Substitutions in a minibinder against an Oceanospirillaceae DUF4268 domain-containing protein

Target, a DUF4268 domain-containing protein from Oceanospirillaceae: MVLAEDKKLTVIFRVEPGCLGPEGLSHVDKFCIQALLQLQQIHPEFLKWQVVPRHDKNLAEMGFAINAKILNRDQAKRYMEYLKQDIDAFEMSIFDKIPDLIDQYFGR

Starting minibinder, 76 residues: NKKIREIEKKLKELEEKEKEYEEKYKSGGISEEEYKEFLQKYYSTKFRLDLHRKIYKRKLKEKRERGESVEDEEEQ

This is the structural model for those sequences.
């Protein structure tokens, strides 16, 4: 399924600086840029990606938007179901990539 | 829940390994570079496990709100 750009679901991955270690704040901006390059290859036919540092702890590590409007979890779940995706399984699969993305960032 | 208990076991094992590496570093048994590399891996792994735990806890809460039995998730 290939969607028009304004119909694509934007996945907002918010990166906790602490996952990069004790000096994570000094790395998180550059890490987000590098992680985006990898993550944007995932389902580009119906997804768009934003990868940003998680500065507001009230915001979840994964958020979703359509046409720049933030969706709540139930709305995102229904749209993901329309795309034949399980939102929980998708979220877990992305979080499973975190250690490898961090290893790549540090050259390991 | 079985998945949550598995994750908590892994988190405990990871914490014990962190204490082991800290002791090795303090005693001079590993270099500062080796210890920093371990810490980076430690924090990234811990973060991944913490996120998985959050997801399973949310799924369990959603099942209880739908009135489904929690015991139905004990199988492998």
């Amino acid at each position: 399924m290939v969607l028009a750009e304004d119909k694509k679901l934007t996945v907002i991955f918010r990166v906790e600086p602490g996952c990069l270690g004790p000096e994570g704040l000094s790395h998180v901006d550059k890490f987000c840029i590098q992680a985006l390059l990898q993550l944007q290859q995932i389902h580009p036919e119906f997804l768009k990606w934003q990868v940003v540092p998680r500065h507001d702890k009230n915001l979840a590590e994964m958020g979703f938007a359509i046409n720049a409007k933030i969706l709540n979890r139930d709305q995102a779940k229904r749209y993901m179901e329309y795309l034949k995706q399980d939102i929980d399984a998708f979220e877990m699969s992305i979080f499973d990539k975190i250690p490898d993305l961090i290893d790549q960032y540090f050259g390991r | 829940n079985k998945k949550i208990r598995e994750i908590e076991k892994k988190l405990k094992e990871l914490e014990e390994k962190e204490k082991e590496y800290e002791e090795k570093y303090k005693s001079g048994g590993i270099s500062e570079e080796e210890y920093k590399e371990f810490l980076q891996k430690y924090y990234s792994t811990k973060f991944r496990l913490d996120l998985h735990r959050k997801i399973y806890k949310r799924k369990l809460k959603e099942k209880r709100e739908r009135g489904e039995s929690v015991e139905d998730e004990e199988e492998q």

The binder lays its second helix across a site with a hydrophobic center and a charged rim. Binder F47, R48, L51 and I55 cover the center, which includes target C19, M92, F95, I98 and P99. Around it, target E61, D88, E91 and D96 pair with basic binder side chains. At one end of the site, binder Q40 meets target F106 and R108, and binder Y43 rests on target G21 and P22.

Every structure and binding effect described here is a computational prediction, and none has been measured. Each candidate is built on the running best, initially the starting design, and compared with it.

1. R48Y scores about level with the starting design. In the middle of the binding helix, arginine lies against target F95, D96 and P99 and forms a salt bridge with D96. Tyrosine gives up D96 but reaches target F13, C19 and I98, while binder E37 loses its salt bridge to target R108. Added hydrophobic contact may offset the lost charge pairing. The substitution is not kept.

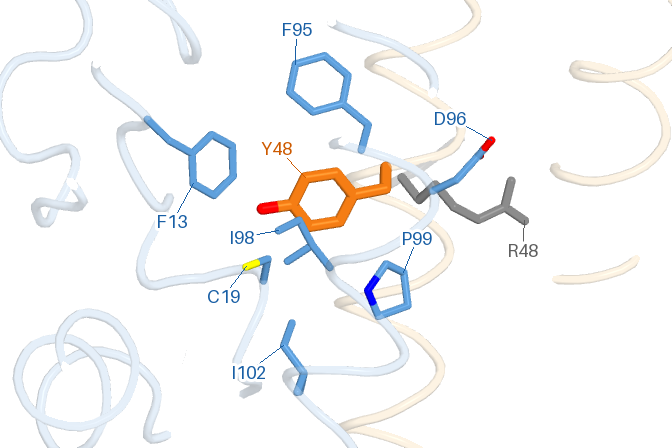
R48Y, with the old side chain gray, the new one orange, and target residues including F13, F95 and D96 blue. Each close-up shows one of several predicted models, with close polar atoms joined by dashes; the text goes by what most predictions agree on, which may be fewer bonds.

2. S44F/F47I/R48K scores far below the starting design and is dropped. The original residues are central: S44 meets target C19 and I102, F47 meets E16, C19 and I98, and R48 pairs with D96. The altered binder cannot be placed reliably, so its contacts are unknown. Crowding by phenylalanine in place of a small serine is one possible cause.

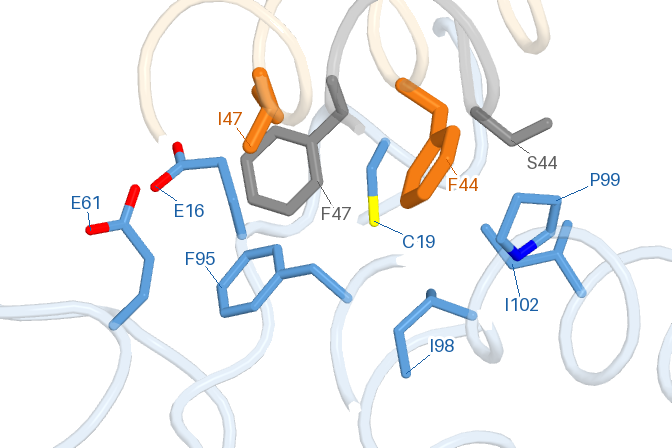
S44F and F47I near target C19, F95, I98 and I102.

3. F47Y/R58Q/K59Y is expected to be a weaker binder than the starting design, which stays the running best. Y47 retains the phenylalanine's contacts with target E16, C19 and I98. Farther along the helix, Q58 loses the salt bridges to target D88 and E91, and Y59 only grazes D88, against which the lysine rested. The loss at this acidic patch is the likeliest explanation.

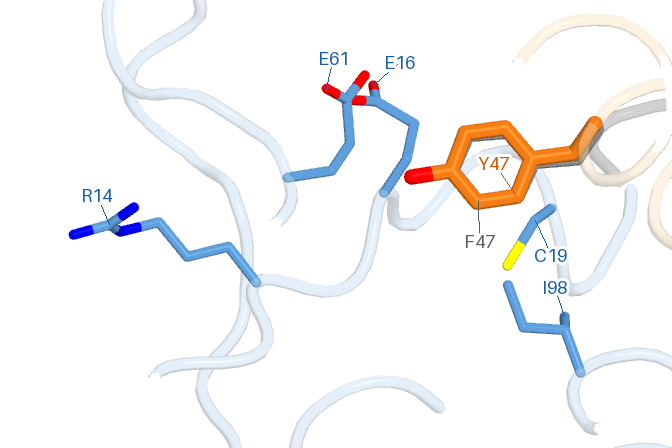
F47Y beside target E16, C19 and I98.

4. F47H comes out ahead in the prediction and becomes the running best. Histidine stays against target E16 and C19 but no longer reaches I98. A smaller, more polar ring may be easier to accommodate beside the acidic E16, although the contacts alone do not explain the gain.

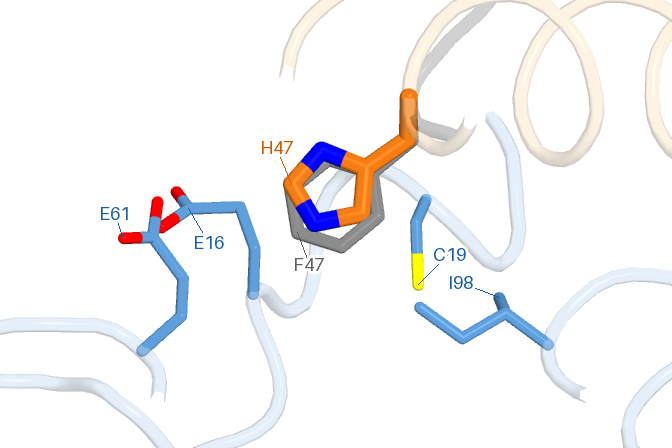
F47H with target E16, C19, E61 and I98.

5. S44A/E65A is predicted to stabilize the complex, and both substitutions are carried forward. Like serine, A44 touches target P99 and I102 and makes a backbone hydrogen bond with C19. Position 65 has no lasting target contact in either form, while binder K41 now lies against target R108 despite their like charges. Removing a hydroxyl from a snug, nonpolar spot could help, but neither substitution is tested alone.

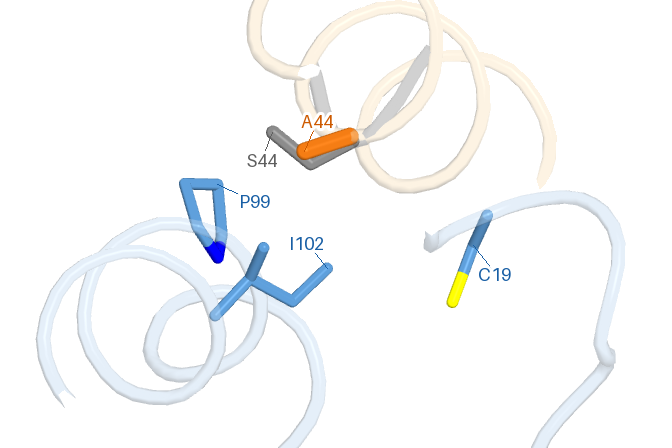
S44A next to target C19, P99 and I102.

6. Y43F/I55V/R58K falls far behind the running best in the prediction and is discarded. Beforehand, Y43 covers target C19, G21 and P22, I55 sits among D88, E91, M92 and F95, and R58 bridges D88 and E91. No dependable arrangement of the complex emerges afterward. Each change is conservative, yet together they remove a hydroxyl, a methylene and the guanidinium group, which suggests that side-chain reach and hydrogen bonding matter here.

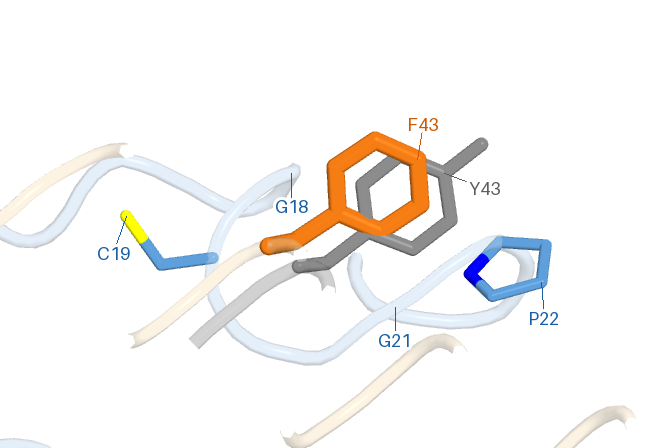
Y43F beside target G18, C19, G21 and P22.

7. K41Q/Y43H/R58Y scores far below the running best, which is retained. The substitutions replace the lysine beside target R108, shrink the ring on target G21 and P22, and remove the positive charge facing target D88 and E91. The new binding geometry is too uncertain to interpret. Any relief of repulsion at R108 seems to be outweighed by other effects.

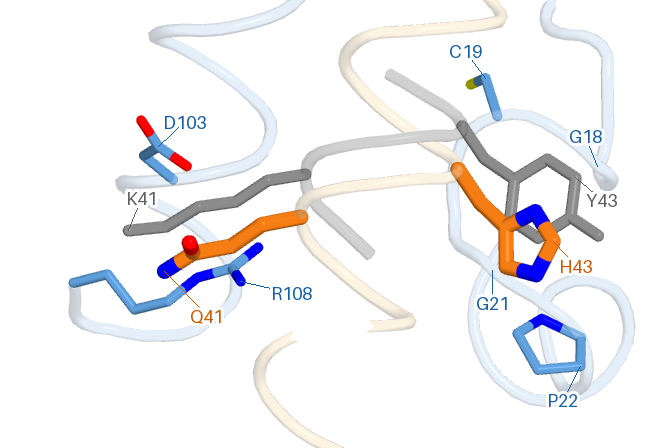
Y43H and K41Q with target G21, P22, D103 and R108.

8. H47W/R48L/L51K is expected to be a stronger binder and becomes the running best. Where histidine met only target E16 and C19, tryptophan spreads over F13, C19, F95 and I98 and donates a hydrogen bond to E61. L48 keeps the arginine's contacts with target D96 and P99 and adds F95. K51 lies along target E61 and F95 as leucine did, and adds a salt bridge to E61. Tryptophan and lysine each combine a nonpolar body with a polar group, which plausibly suits a hydrophobic patch bordered by an acid, though the gain belongs to the set as a whole.

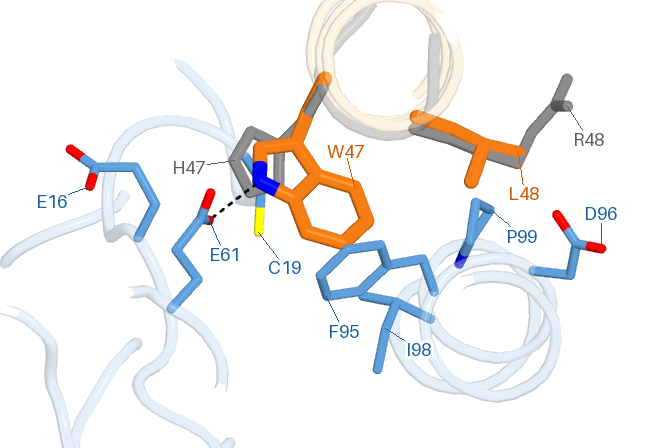
H47W and R48L among target C19, E61, F95, I98 and P99.

9. Q40V/A44M/H52S/R58K is predicted to destabilize the complex severely and is not kept. In the running best, Q40 hydrogen-bonds to target R108, H52 does so to target D96, and R58 pairs with target D88 and E91. A44 sits lightly against target C19, P99 and I102. The candidate has no trustworthy placement, so lost polar contacts and excess bulk at position 44 remain conjectures.

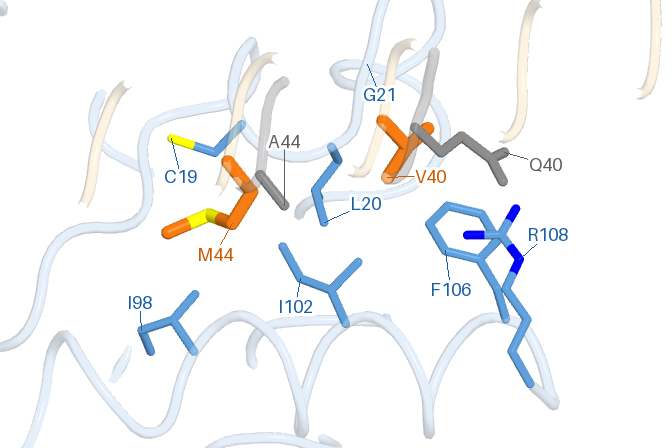
Q40V and A44M near target C19, I102, F106 and R108.

10. L48Y/R58E comes out far behind in the prediction and is dropped. Y48 preserves the leucine's contacts with target F95, D96 and P99 and adds a hydrogen bond to D96. E58, however, loses the salt bridges to target D88 and E91 and brings a negative charge toward them. Tyrosine at 48 is tolerated in candidate 1, albeit with different neighbors, so the charge reversal is the more probable cause.

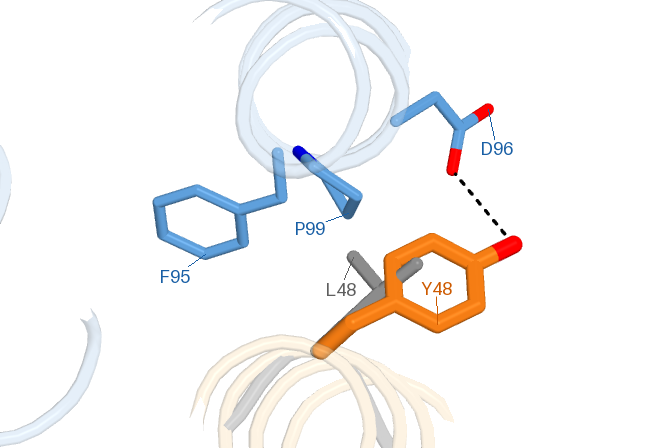
L48Y against target F95, D96 and P99.

11. With E37R/W47R/E62R/A65E, the design scores far below the running best, and none of the substitutions is kept. Previously, E37 touches target R108, W47 fills the hydrophobic center, E62 lies near target D88, and A65 is clear of the target. The model cannot settle where the new binder sits. Exchanging the central indole for a charged group is a plausible cause, and R37 may also repel target R108.

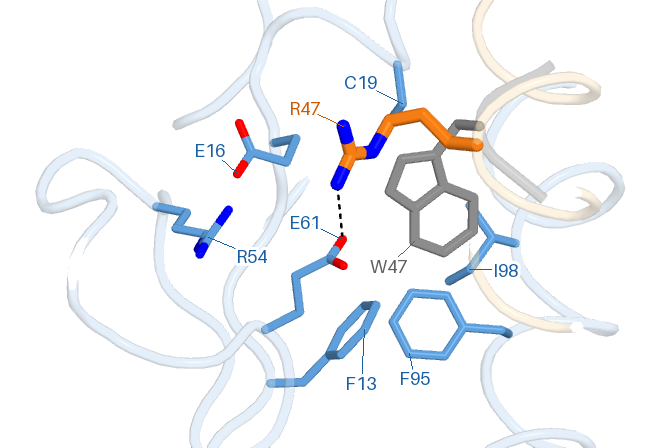
W47R among target F13, C19, E61, F95 and I98.

12. A44M/L48A/H52Y is expected to be a much weaker binder and is set aside. M44 presses on target P99, I102 and D103, where alanine made only light contact with the site. Y52 keeps the histidine's contact with target M92 and its hydrogen bond to D96. A48 loses target F95 and D96 and scarcely reaches P99. A gap left by the leucine may be responsible, as may the added bulk at position 44.

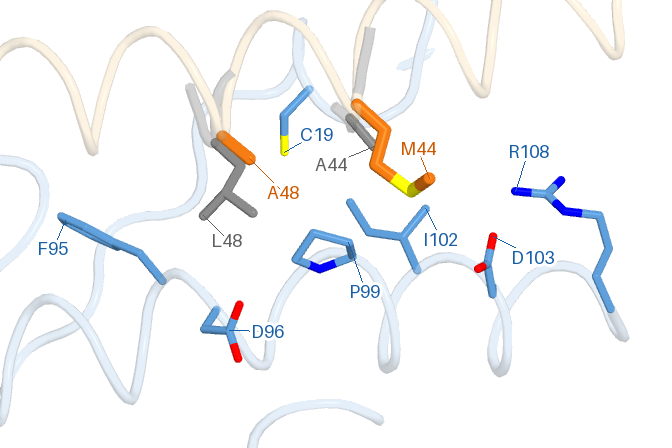
A44M and L48A with target F95, D96, P99, I102 and D103.

13. K19A leaves the prediction essentially unchanged and is not adopted. Binder position 19 is in the first helix, where neither lysine nor alanine makes a persistent contact with the target. A neutral result fits that location.

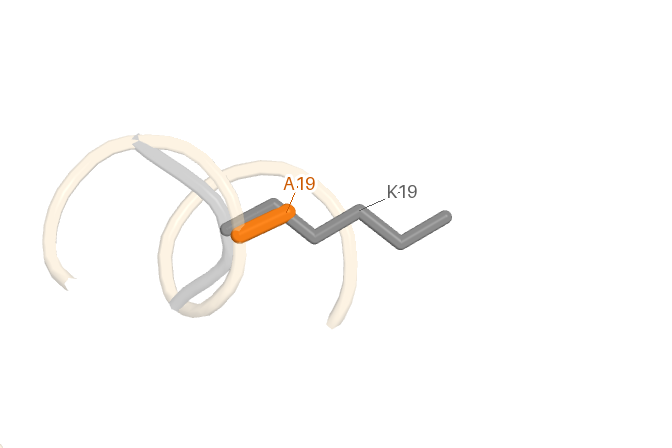
K19A, with no target residue close enough to be drawn.

14. E15D/R53K/K61A scores on a par with the running best, which stays in place. Binder position 15 is in the first helix, and positions 53 and 61 are in the second, but none engages the target before or after. Even the binding helix appears to tolerate changes away from its contact face.

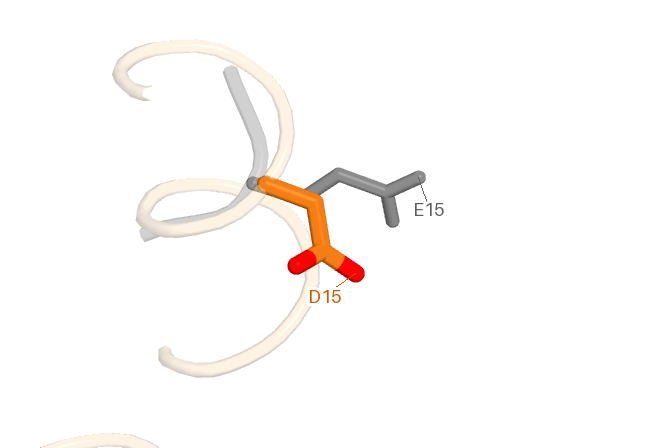
E15D, with no target residue within drawing range.

15. G29K/K51M/A65E is predicted to destabilize the complex and is discarded. Binder loop position 29 and helix position 65 remain off the interface. M51 still lies on target E61 and F95 but cannot form the lysine's salt bridge. Binder W47 also loses its hydrogen bond to E61, and binder I55 leaves F95. New contacts with target V15 and C19 apparently do not make up for depriving E61 of these polar partners.

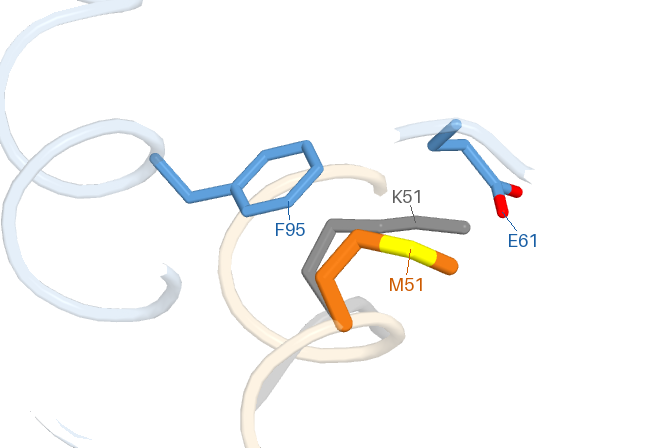
K51M beside target E61 and F95.

16. G29K/E37V/K54M/K59L scores above the running best and replaces it. K29 stays away from the target, and V37 touches target R108 more lightly than glutamate did. M54 brushes target E91 and F95, whereas the lysine at this stage has no stable partner. L59 rests on target D88 as lysine did, and binder A44 regains its backbone hydrogen bond with target C19. Extra nonpolar surface at the rim may help, but these modest contact changes single out no substitution.

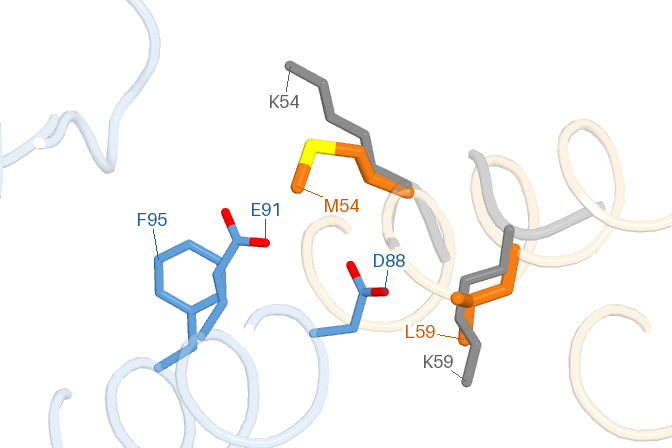
K59L and K54M near target D88, E91 and F95.

17. V37K/Q40V/K51I/L59H comes out far behind in the prediction and is not carried forward. V40 contacts target L20 and F106 but lacks the glutamine's hydrogen bond to R108. I51 remains on target E61 and F95 without the salt bridge, and the hydrogen bonds from binder W47 to target E61 and from binder A44 to target C19 disappear. K37 and H59 only skim target R108 and D88, respectively. As in candidate 15, nonpolar contact seems a poor replacement for matched polar pairs.

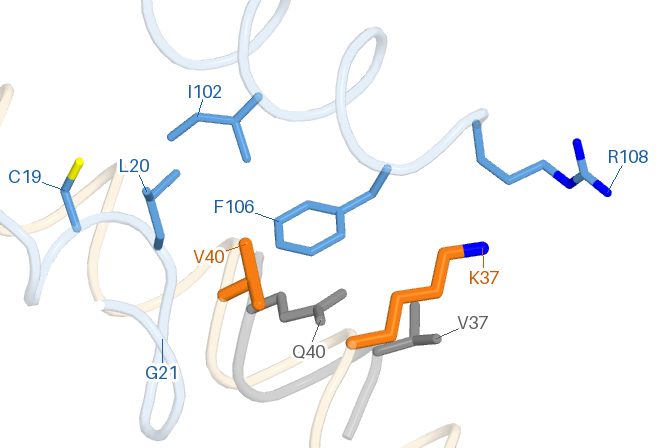
Q40V and V37K with target L20, F106 and R108.

18. Y43S/R58P is expected to be a weaker binder, so the running best stands. S43 touches target C19 but no longer covers G21 and P22. P58 loses the salt bridges to target D88 and E91, and binder Y56 comes away from target M92. Proline may also distort the helix, since it lacks the backbone amide hydrogen used in helical hydrogen bonding.

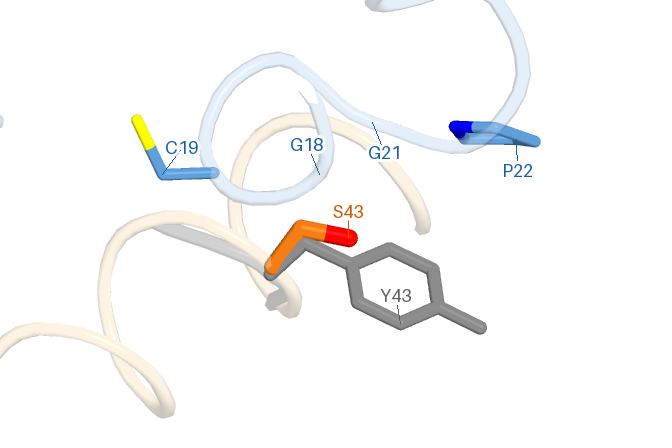
Y43S beside target C19, G21 and P22.

The best design overall is candidate 16: NKKIREIEKKLKELEEKEKEYEEKYKSGKISEEEYKVFLQKYYATKWLLDKHRMIYKRLLKEKRARGESVEDEEEQ

It carries G29K/E37V/S44A/F47W/R48L/L51K/K54M/K59L/E65A, accumulated through candidates 4, 5, 8 and 16. It scores far above the starting design, and its interface is predicted with confidence.

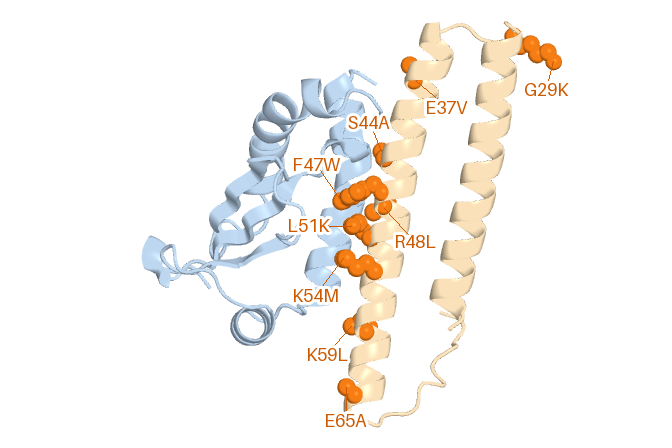
The final complex, with the target pale blue, the binder pale orange, and side chains that differ from the start as orange spheres.

Against this target, the predictions favor a helix that fills the hydrophobic center and supplies partners for the acids around it. The preferred central combination is tryptophan at binder position 47, reaching target F13, F95 and I98, leucine at 48 over target F95 and P99, and lysine at 51, which joins the tryptophan in bonding to target E61. Position 44 fares best when small, with its backbone close to target C19.

Around that center, the favored design keeps binder Q40 for hydrogen bonding to target R108, Y43 over target G21 and P22, H52 bonded to target D96, I55 on target M92 and F95, and R58 paired with target D88 and E91. Every candidate that replaces R58 scores lower, even with lysine, although each also carries other substitutions. Nonpolar residues at binder positions 37, 54 and 59 are favored as part of a group, and positions 15, 19, 53 and 61 appear indifferent to the changes tried.

The predictions argue against bulky residues at binder position 44, arginine at 47, alanine at 48, valine at 40, a nonpolar replacement for K51 alongside W47, and any loss of arginine at 58. These cautions are inferred from combined substitutions and are firmest where the pattern recurs, at positions 44, 51 and 58.